Reading Substitutions in a Minibinder Against a Flavobacteriales Restriction Endonuclease

The target is a restriction endonuclease from Flavobacteriales, and the sequence shown may be one domain of it.
Target sequence: MAYKDGIVNSEKFSNTNPKILWILKEVNHDGDIEDWDMTSILQNLKTDYGIELGFEKTFAQIVHLSYGIINKKTWNEVPYHYNDPSIIDILNHIAYINVKKTSGGSTIHFSSLEKAYKENKEQLFSHINEINPDIIIYGGTYYLFETDNKEMLINKTIKHISAYHPSQRIITHELYYNQIYNQIYQ
The first template, a 63-residue minibinder: MTLEEKRKIFEEHKEEFREMALAMKKEEGLDGDNTEEEIEEDTLELEQHMAGIELFEEFLESI

Co-folded model of the target and the binder:
């Protein structure tokens, strides 16, 4: 079984507007992810107390923003996932891919991520074109794609949003939300 | 500008980007008990984000 990412739930994605694709760097895991199906994992992250332990750092912000963008809610209007776990279901309405299809160590350098992008470029763009999103949110990955997008993407109307990785510690979660949301709904 | 050119700039200005990441974290109140590894990760995240901004070349003139 090979690593799988992409559209989390095809039926729900096809009926959702806007269609959001998140492009991140890698799965942050100490072990081998060769047989992981991220689409199945993301369908099953909801618990009675919020997002499954170990996934919160990355997926809390993805859930919050995707819910807010799809439902046109401002930062203050979106509940935290541990107060309203139902919003975690928004993951079934998005697509999610990583540039690097293997797990990383504690730190991913420019050269390691750049190497993964170069090795996977044809597969990545083929997959993005198949997903055909309305919006791509690049979590620390836009710099890899920016010069190839025009040539490689079939859909010329996609909105491209450069962002920090969702687990970032540089700005507050509110500022992170607003920096992305306001590029869409300013 | 190519990815290789951008990477070279980040290597040549490593300490400047590190200080910028620390200043941003301080302004946001996120500068608590960071390890050196965490600071290195934050610096890399800032570099990768900055590499993708539309006005990157103008930013370089300011450092």
């Amino acid at each position: 079984m090979a690593y799988k990412d992409g559209i989390v739930n095809s039926e729900k994605f096809s009926n959702t507007n806007p269609k959001i694709l998140w492009i991140l760097k890698e799965v942050n895991h100490d072990g081998d992810i060769e047989d992981w199906d991220m689409t199945s994992i993301l369908q099953n992250l909801k618990t009675d107390y919020g997002i499954e332990l170990g996934f919160e750092k990355t997926f809390a912000q993805i859930v919050h923003l995707s819910y807010g963008i799809i439902n046109k809610k401002t930062w203050n209007e979106v509940p935290y996932h541990y107060n309203d776990p139902s919003i975690i279901d928004i993951l079934n309405h998005i697509a999610y891919i990583n540039v690097k299809k293997t797990s990383g160590g504690s730190t991913i350098h420019f050269s390691s991520l750049e190497k993964a992008y170069k090795e996977n470029k044809e597969q990545l763009f083929s997959h993005i074109n198949e997903i055909n999103p309305d919006i791509i949110i690049y979590g620390g990955t836009y710099y890899l794609f920016e010069t190839d997008n025009k040539e490689m993407l079939i859909n010329k109307t996609i909105k491209h949003i450069s962002a920090y990785h969702p687990s970032q510690r540089i700005i507050t979660h509110e500022l992170y939300y607003n920096q992305i949301y306001n590029q869409i709904y300013q | 500008m190519t990815l290789e050119e951008k990477r070279k700039i980040f290597e040549e200005h490593k300490e400047e980007f590190r200080e910028m990441a620390l200043a941003m974290k301080k302004e946001e109140g996120l500068d608590g008990d960071n390890t050196e590894e965490e600071i290195e990760e934050d610096t890399l995240e800032l570099e990768q984000h900055m590499a993708g901004i539309e006005l990157f070349e103008e930013f370089l003139e300011s450092i």
Every structure and every binding effect described here comes from computation; none has been measured.

After E28N, Q48N and G52V go into the template together, does binding to the target go down? Yes, it is predicted to fall a long way. In the template, E28 on helix 1 hydrogen-bonds to the target's T172 and packs against I171, while Q48 on helix 2 hydrogen-bonds to K25 and Y143 and packs on F110. G52, in a loop, has only slight contact. The model finds no dependable placement for this mutant, so its new contacts can't be read and the blame can't be divided. One possibility is that N48, with a shorter side chain, reaches less of that surface. The template stays.

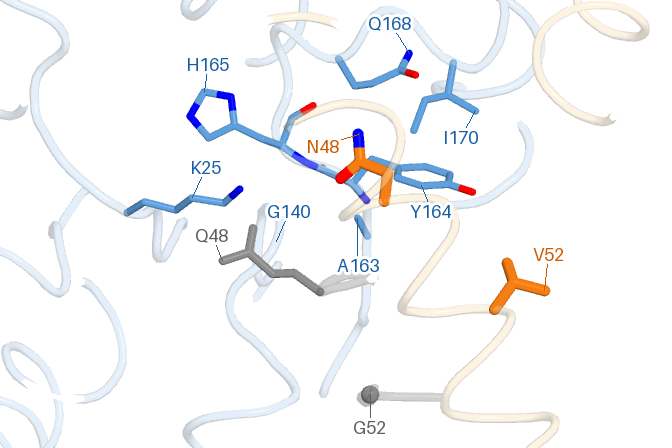
Q48N and G52V laid onto the earlier design's pose, with the old side chains gray, the new ones orange and target residues including K25, G140 and Y164 blue. In every panel, a dashed line is a polar contact in that particular model; the discussion ignores those that don't recur across predictions.

How do E45S, Q48L and A51L, all on helix 2, change affinity for the target? They probably lower it greatly. E45 begins with a salt bridge to the target's K25, a hydrogen bond to the backbone of H165, and packing on Y164, H165 and I170. Q48 bonds to K25 and Y143, and A51 packs on F110 and Y143. Serine has no charge to offer K25, which may be part of the loss, but the three substitutions arrive together and the mutant has no reliable modelled pose. The template is unchanged.

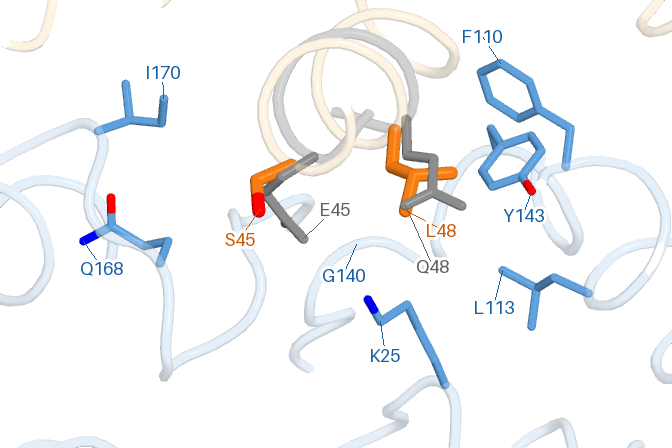
Q48L and E45S beside the target's K25, F110, L113, Y143 and I170.

Is L30S expected to enhance affinity or reduce it? Expected to reduce it, and by a large margin. L30 sits in the loop between helices 1 and 2 and packs on the target's I170 and I171. This substitution is alone, so the predicted loss belongs to it. Serine is small and polar, and it likely makes a poor partner for two isoleucines. The modelled complex is no longer well defined, so what S30 touches is unknown. The template still has L30.

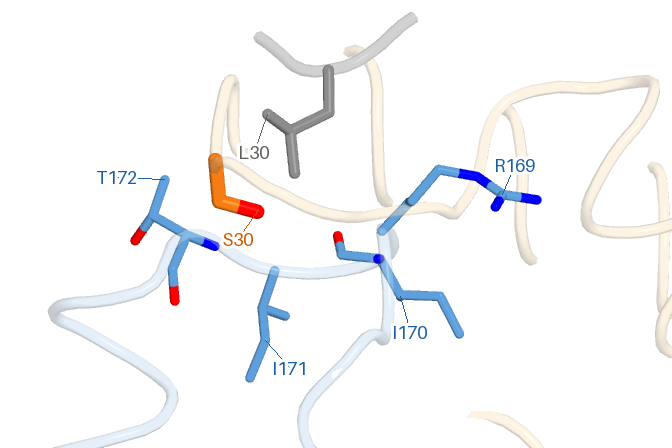
L30S laid onto the earlier design's pose, near the target's R169, I170, I171 and T172.

Is the E47Q mutant a better binder than the template? No, the two are predicted to be on par. E47, on helix 2, has no steady contact with the target. Q47 packs on the target's F110, a contact that seems to bring little by itself here. The substitution removes a negative charge while keeping the side chain's size. It isn't carried forward, so position 47 remains glutamate.

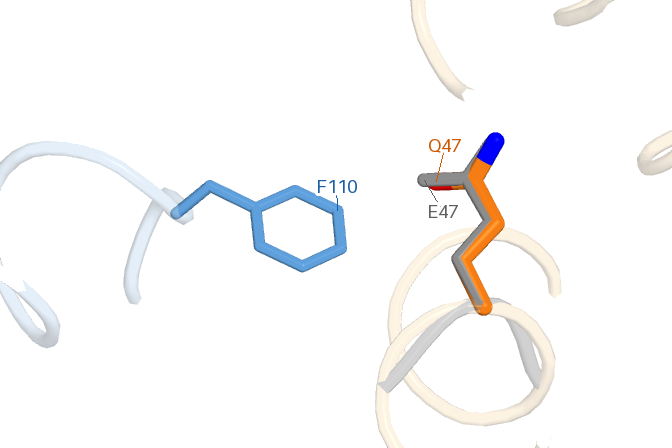
E47Q beside the target's F110.

Is the mutant with L3F, F10H and E28K, all on helix 1, predicted to bind more strongly or more weakly? More weakly. F3 gains neighbors: L3 packs on the target's E114 and Y143, and F3 adds Y117, K118 and L144. H10 still packs on F110, as F10 does. K28, however, keeps only faint contact where E28 hydrogen-bonds to T172 and packs on I171 and T172. That lost anchoring may outweigh the wider contact at position 3, though the trio can't be separated. The template stays as it is.

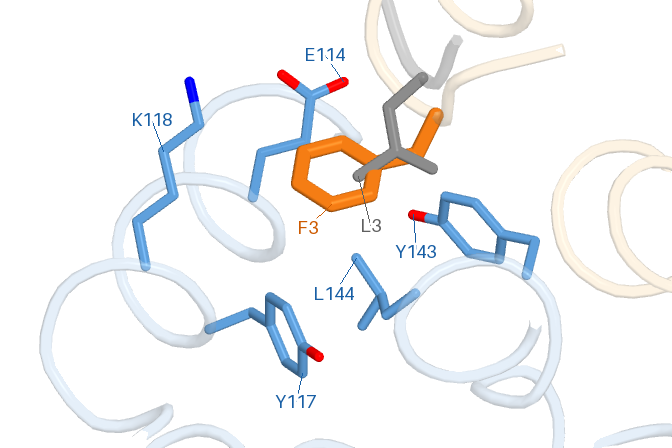
L3F among the target's E114, Y117, K118, Y143 and L144.

Do E4R, R7K and E37D make the binder stick better to the target? No, predicted binding becomes much worse. R7, on helix 1, packs on the target's F110 and forms a salt bridge with E114. E4, one turn earlier, and E37, on helix 2, only graze E114 and S106. Lysine keeps R7's positive charge, so charge alone doesn't explain the drop. E4R does reverse a charge, perhaps unhelpfully with the target's K118 nearby. No trustworthy pose emerges, and the contacts can't settle which substitution matters. All three are dropped.

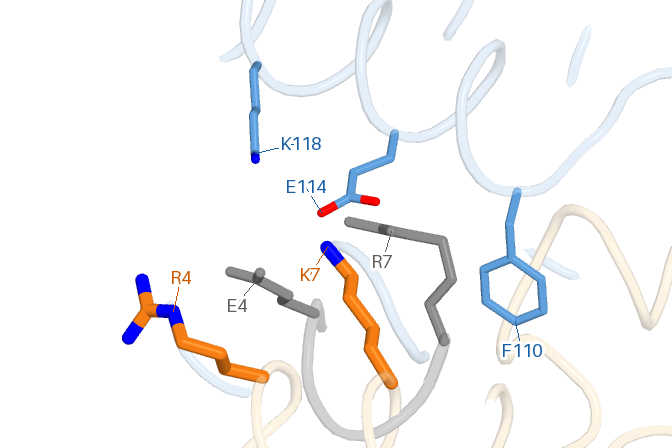
R7K and E4R laid onto the earlier design's pose, near the target's F110, E114 and K118.

With L44F as the only substitution, does binding go down? Yes, the prediction is a plain drop. L44 is on helix 2 and packs on the target's F110. F44 keeps that contact and adds I108 and H109, so the mutant touches more and still scores as the weaker binder. Perhaps the bulkier ring is costly to fit in, but the contacts don't show this. The template keeps L44.

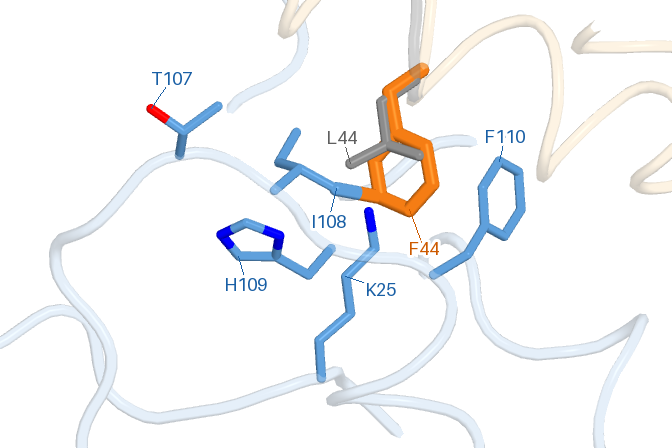
L44F near the target's K25, T107, I108, H109 and F110.

How do A21V, E28N and L44I together change affinity? They probably raise it. V21, on helix 1, has no steady target contact, like A21 before it. N28 still packs on the target's I171 and T172 and still bonds to the backbone of T172, giving up only the second hydrogen bond to that residue. I44 packs on H109 where L44 packs on F110, and the unchanged Q48 trades its bond to Y143 for one to the backbone of I108. N28 also drops a negative charge without losing its place, which may help, but the gain belongs to the set. This mutant becomes the template, with V21, N28 and I44.

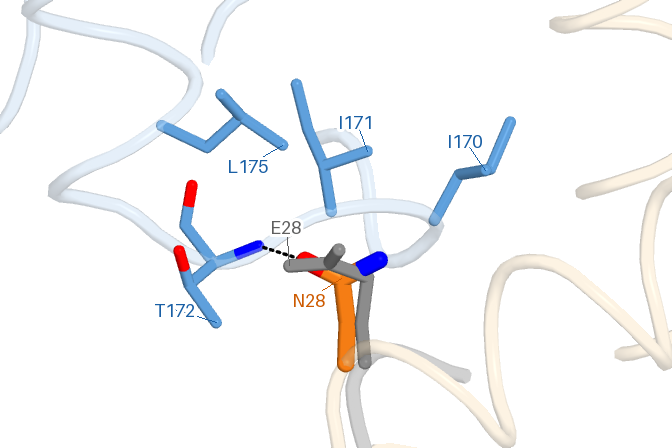
E28N beside the target's I170, I171, T172 and L175.

Is Q48M expected to enhance affinity or reduce it? Neither; the prediction is level. In the current template, Q48 hydrogen-bonds to the target's K25 and to the backbone of I108, and packs on F110 and Y143. M48 can't replace those hydrogen bonds, but it packs on K25, I108, F110, L113 and Y143. Added nonpolar contact plausibly pays for the lost polar contact. The template keeps Q48.

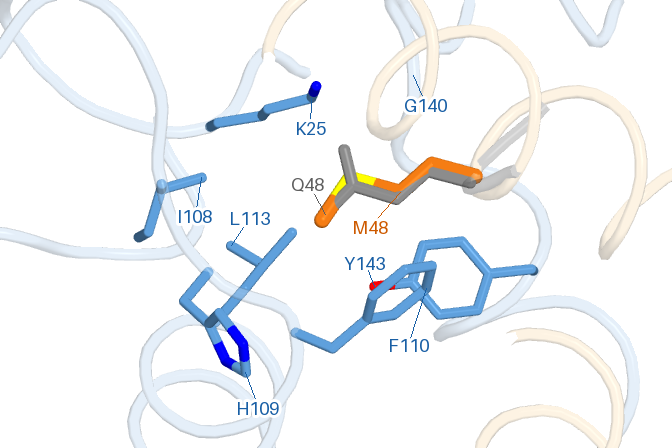
Q48M near the target's K25, I108, F110, L113 and Y143.

Is the H49Y mutant a better binder than the template? No, they are predicted to be about equal. H49, on helix 2, packs on the target's A163 and Y164, and Y49 packs on the same two. Both side chains are aromatic, which probably explains why one can stand in for the other. H49 stays in the template.

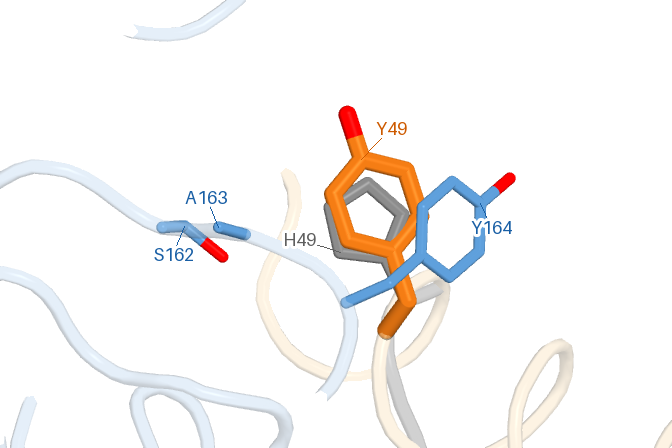
H49Y beside the target's S162, A163 and Y164.

Now E47Q is tried again, on the template with V21, N28 and I44. Is it predicted to strengthen or weaken binding? To strengthen it. In this template E47 already packs on the target's F110, and Q47 does the same. The other recorded change is a loss: the binder's K6 no longer forms a salt bridge with the target's E146. The contacts therefore don't explain the gain. A neutral side chain may suit the nonpolar F110 better than a charged one, but that is only an inference. Q47 joins the template.

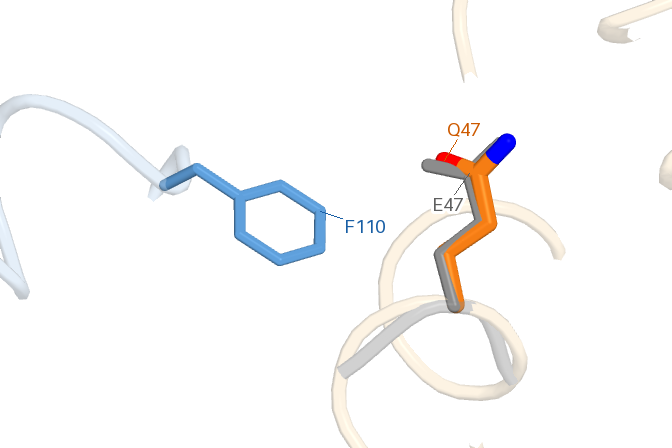
E47Q beside the target's F110, in the template with V21, N28 and I44.

Does D42L make the binder stick better? No, predicted binding gets worse. D42, on helix 2, packs on the target's R169 and forms a salt bridge with it. L42 packs on R169 and I170 but has no charge to pair with the arginine. The neighboring E38 also loses its packing on R169 and its backbone hydrogen bond to it. New bonds elsewhere, from K6 to E146 and from H49 to S162, don't make up the difference. Losing a negative charge beside an arginine is the likely reason. D42 remains.

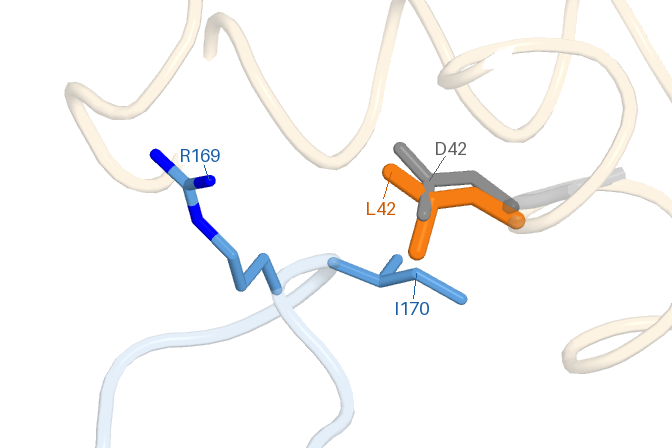
D42L beside the target's R169 and I170.

After M24I, H49Y and M50L, does binding go down? No, it is predicted to stay level. I24, on helix 1, packs on the target's I170 just as M24 does. Y49 again packs on A163 and Y164, and position 50 has no steady target contact before or after. K6 regains its salt bridge with E146, while I53 loses its contacts with that same residue. These are mostly like-for-like nonpolar or aromatic exchanges, which fits a flat result. The template is unchanged.

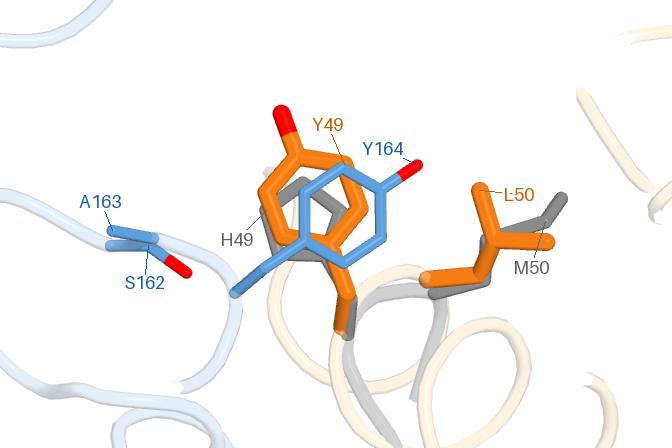
H49Y and M50L near the target's S162, A163 and Y164.

How does A51G change affinity? It probably leaves it about the same. A51, on helix 2, packs on the target's Y143, and G51, with no side chain to speak of, only brushes it. Elsewhere, E4 and K6 gain salt bridges with the target's K118 and E146, while E41 and Q48 lose hydrogen bonds to S106 and the backbone of I108. Gains and losses may roughly cancel. A51 stays.

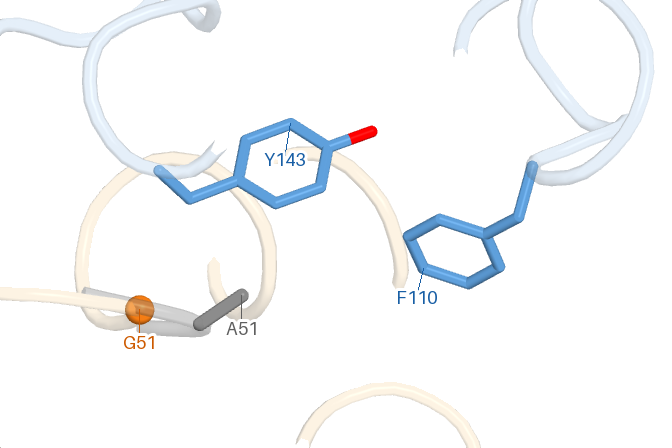
A51G near the target's F110 and Y143.

Are E38D, I44V and L46F, all on helix 2, expected to enhance affinity or reduce it? To reduce it. D38 keeps E38's backbone hydrogen bond to the target's R169 and even adds a salt bridge. V44 packs on T107 and F110 rather than H109, and F46 still packs on Y164. V21 loses its contact with I170, and I53 its backbone hydrogen bond to E146. None of this clearly accounts for the drop, and the three substitutions can't be told apart. The template stands.

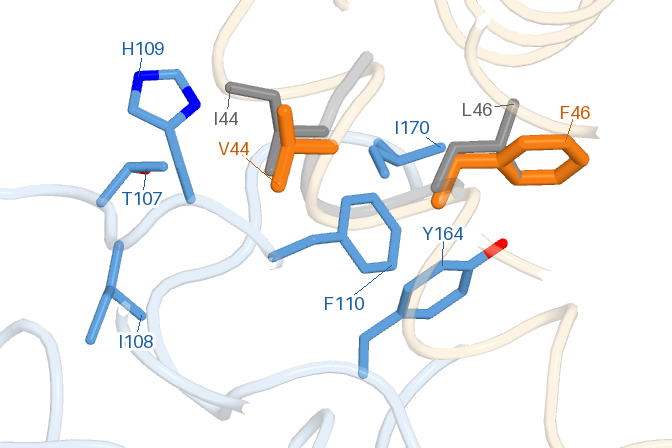
I44V and L46F near the target's T107, H109, F110, Y164 and I170.

The best design overall is therefore the template carrying A21V, E28N, L44I and E47Q, predicted to bind far more strongly than the starting minibinder.
Best design: MTLEEKRKIFEEHKEEFREMVLAMKKENGLDGDNTEEEIEEDTIELQQHMAGIELFEEFLESI

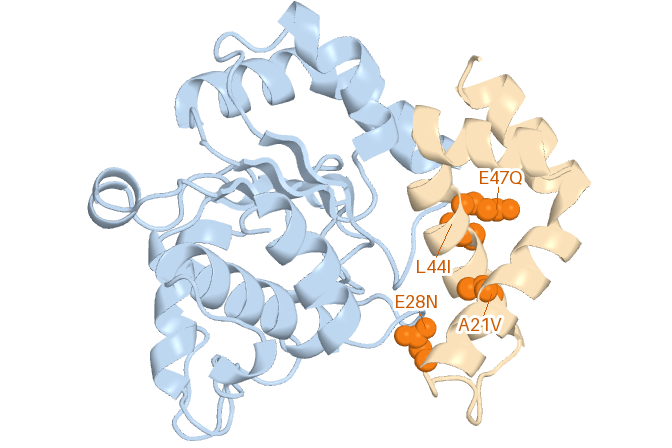
The whole complex, with the target pale blue, the binder pale orange, and the side chains that differ from the start shown as orange spheres.

What does this target want from a binder? The predictions favor a nonpolar residue at position 30, against the target's I170 and I171; serine there is the clearest single loss. They favor a negative charge at 42, facing R169, and E38 and E41 meet the same arginine. E45, paired with K25, and R7, paired with E114, look worth keeping, though they are tested only in groups.

At 44, a branched or straight aliphatic side chain looks safer than phenylalanine; isoleucine belongs to the best design, and valine is unresolved. At 28, asparagine sits well in the best design, yet it also appears in a failed group, and lysine keeps little contact. Glutamine at 47 helps in one template and is neutral in another, so a substitution's value can depend on its surroundings.

Some positions are forgiving: 48 accepts glutamine or methionine, 49 histidine or tyrosine, and 51 alanine or glycine. Avoid counting contacts as if they were affinity. F44 touches more and is predicted to bind less well, and the salt bridge from K6 to E146 comes and goes without tracking the outcome.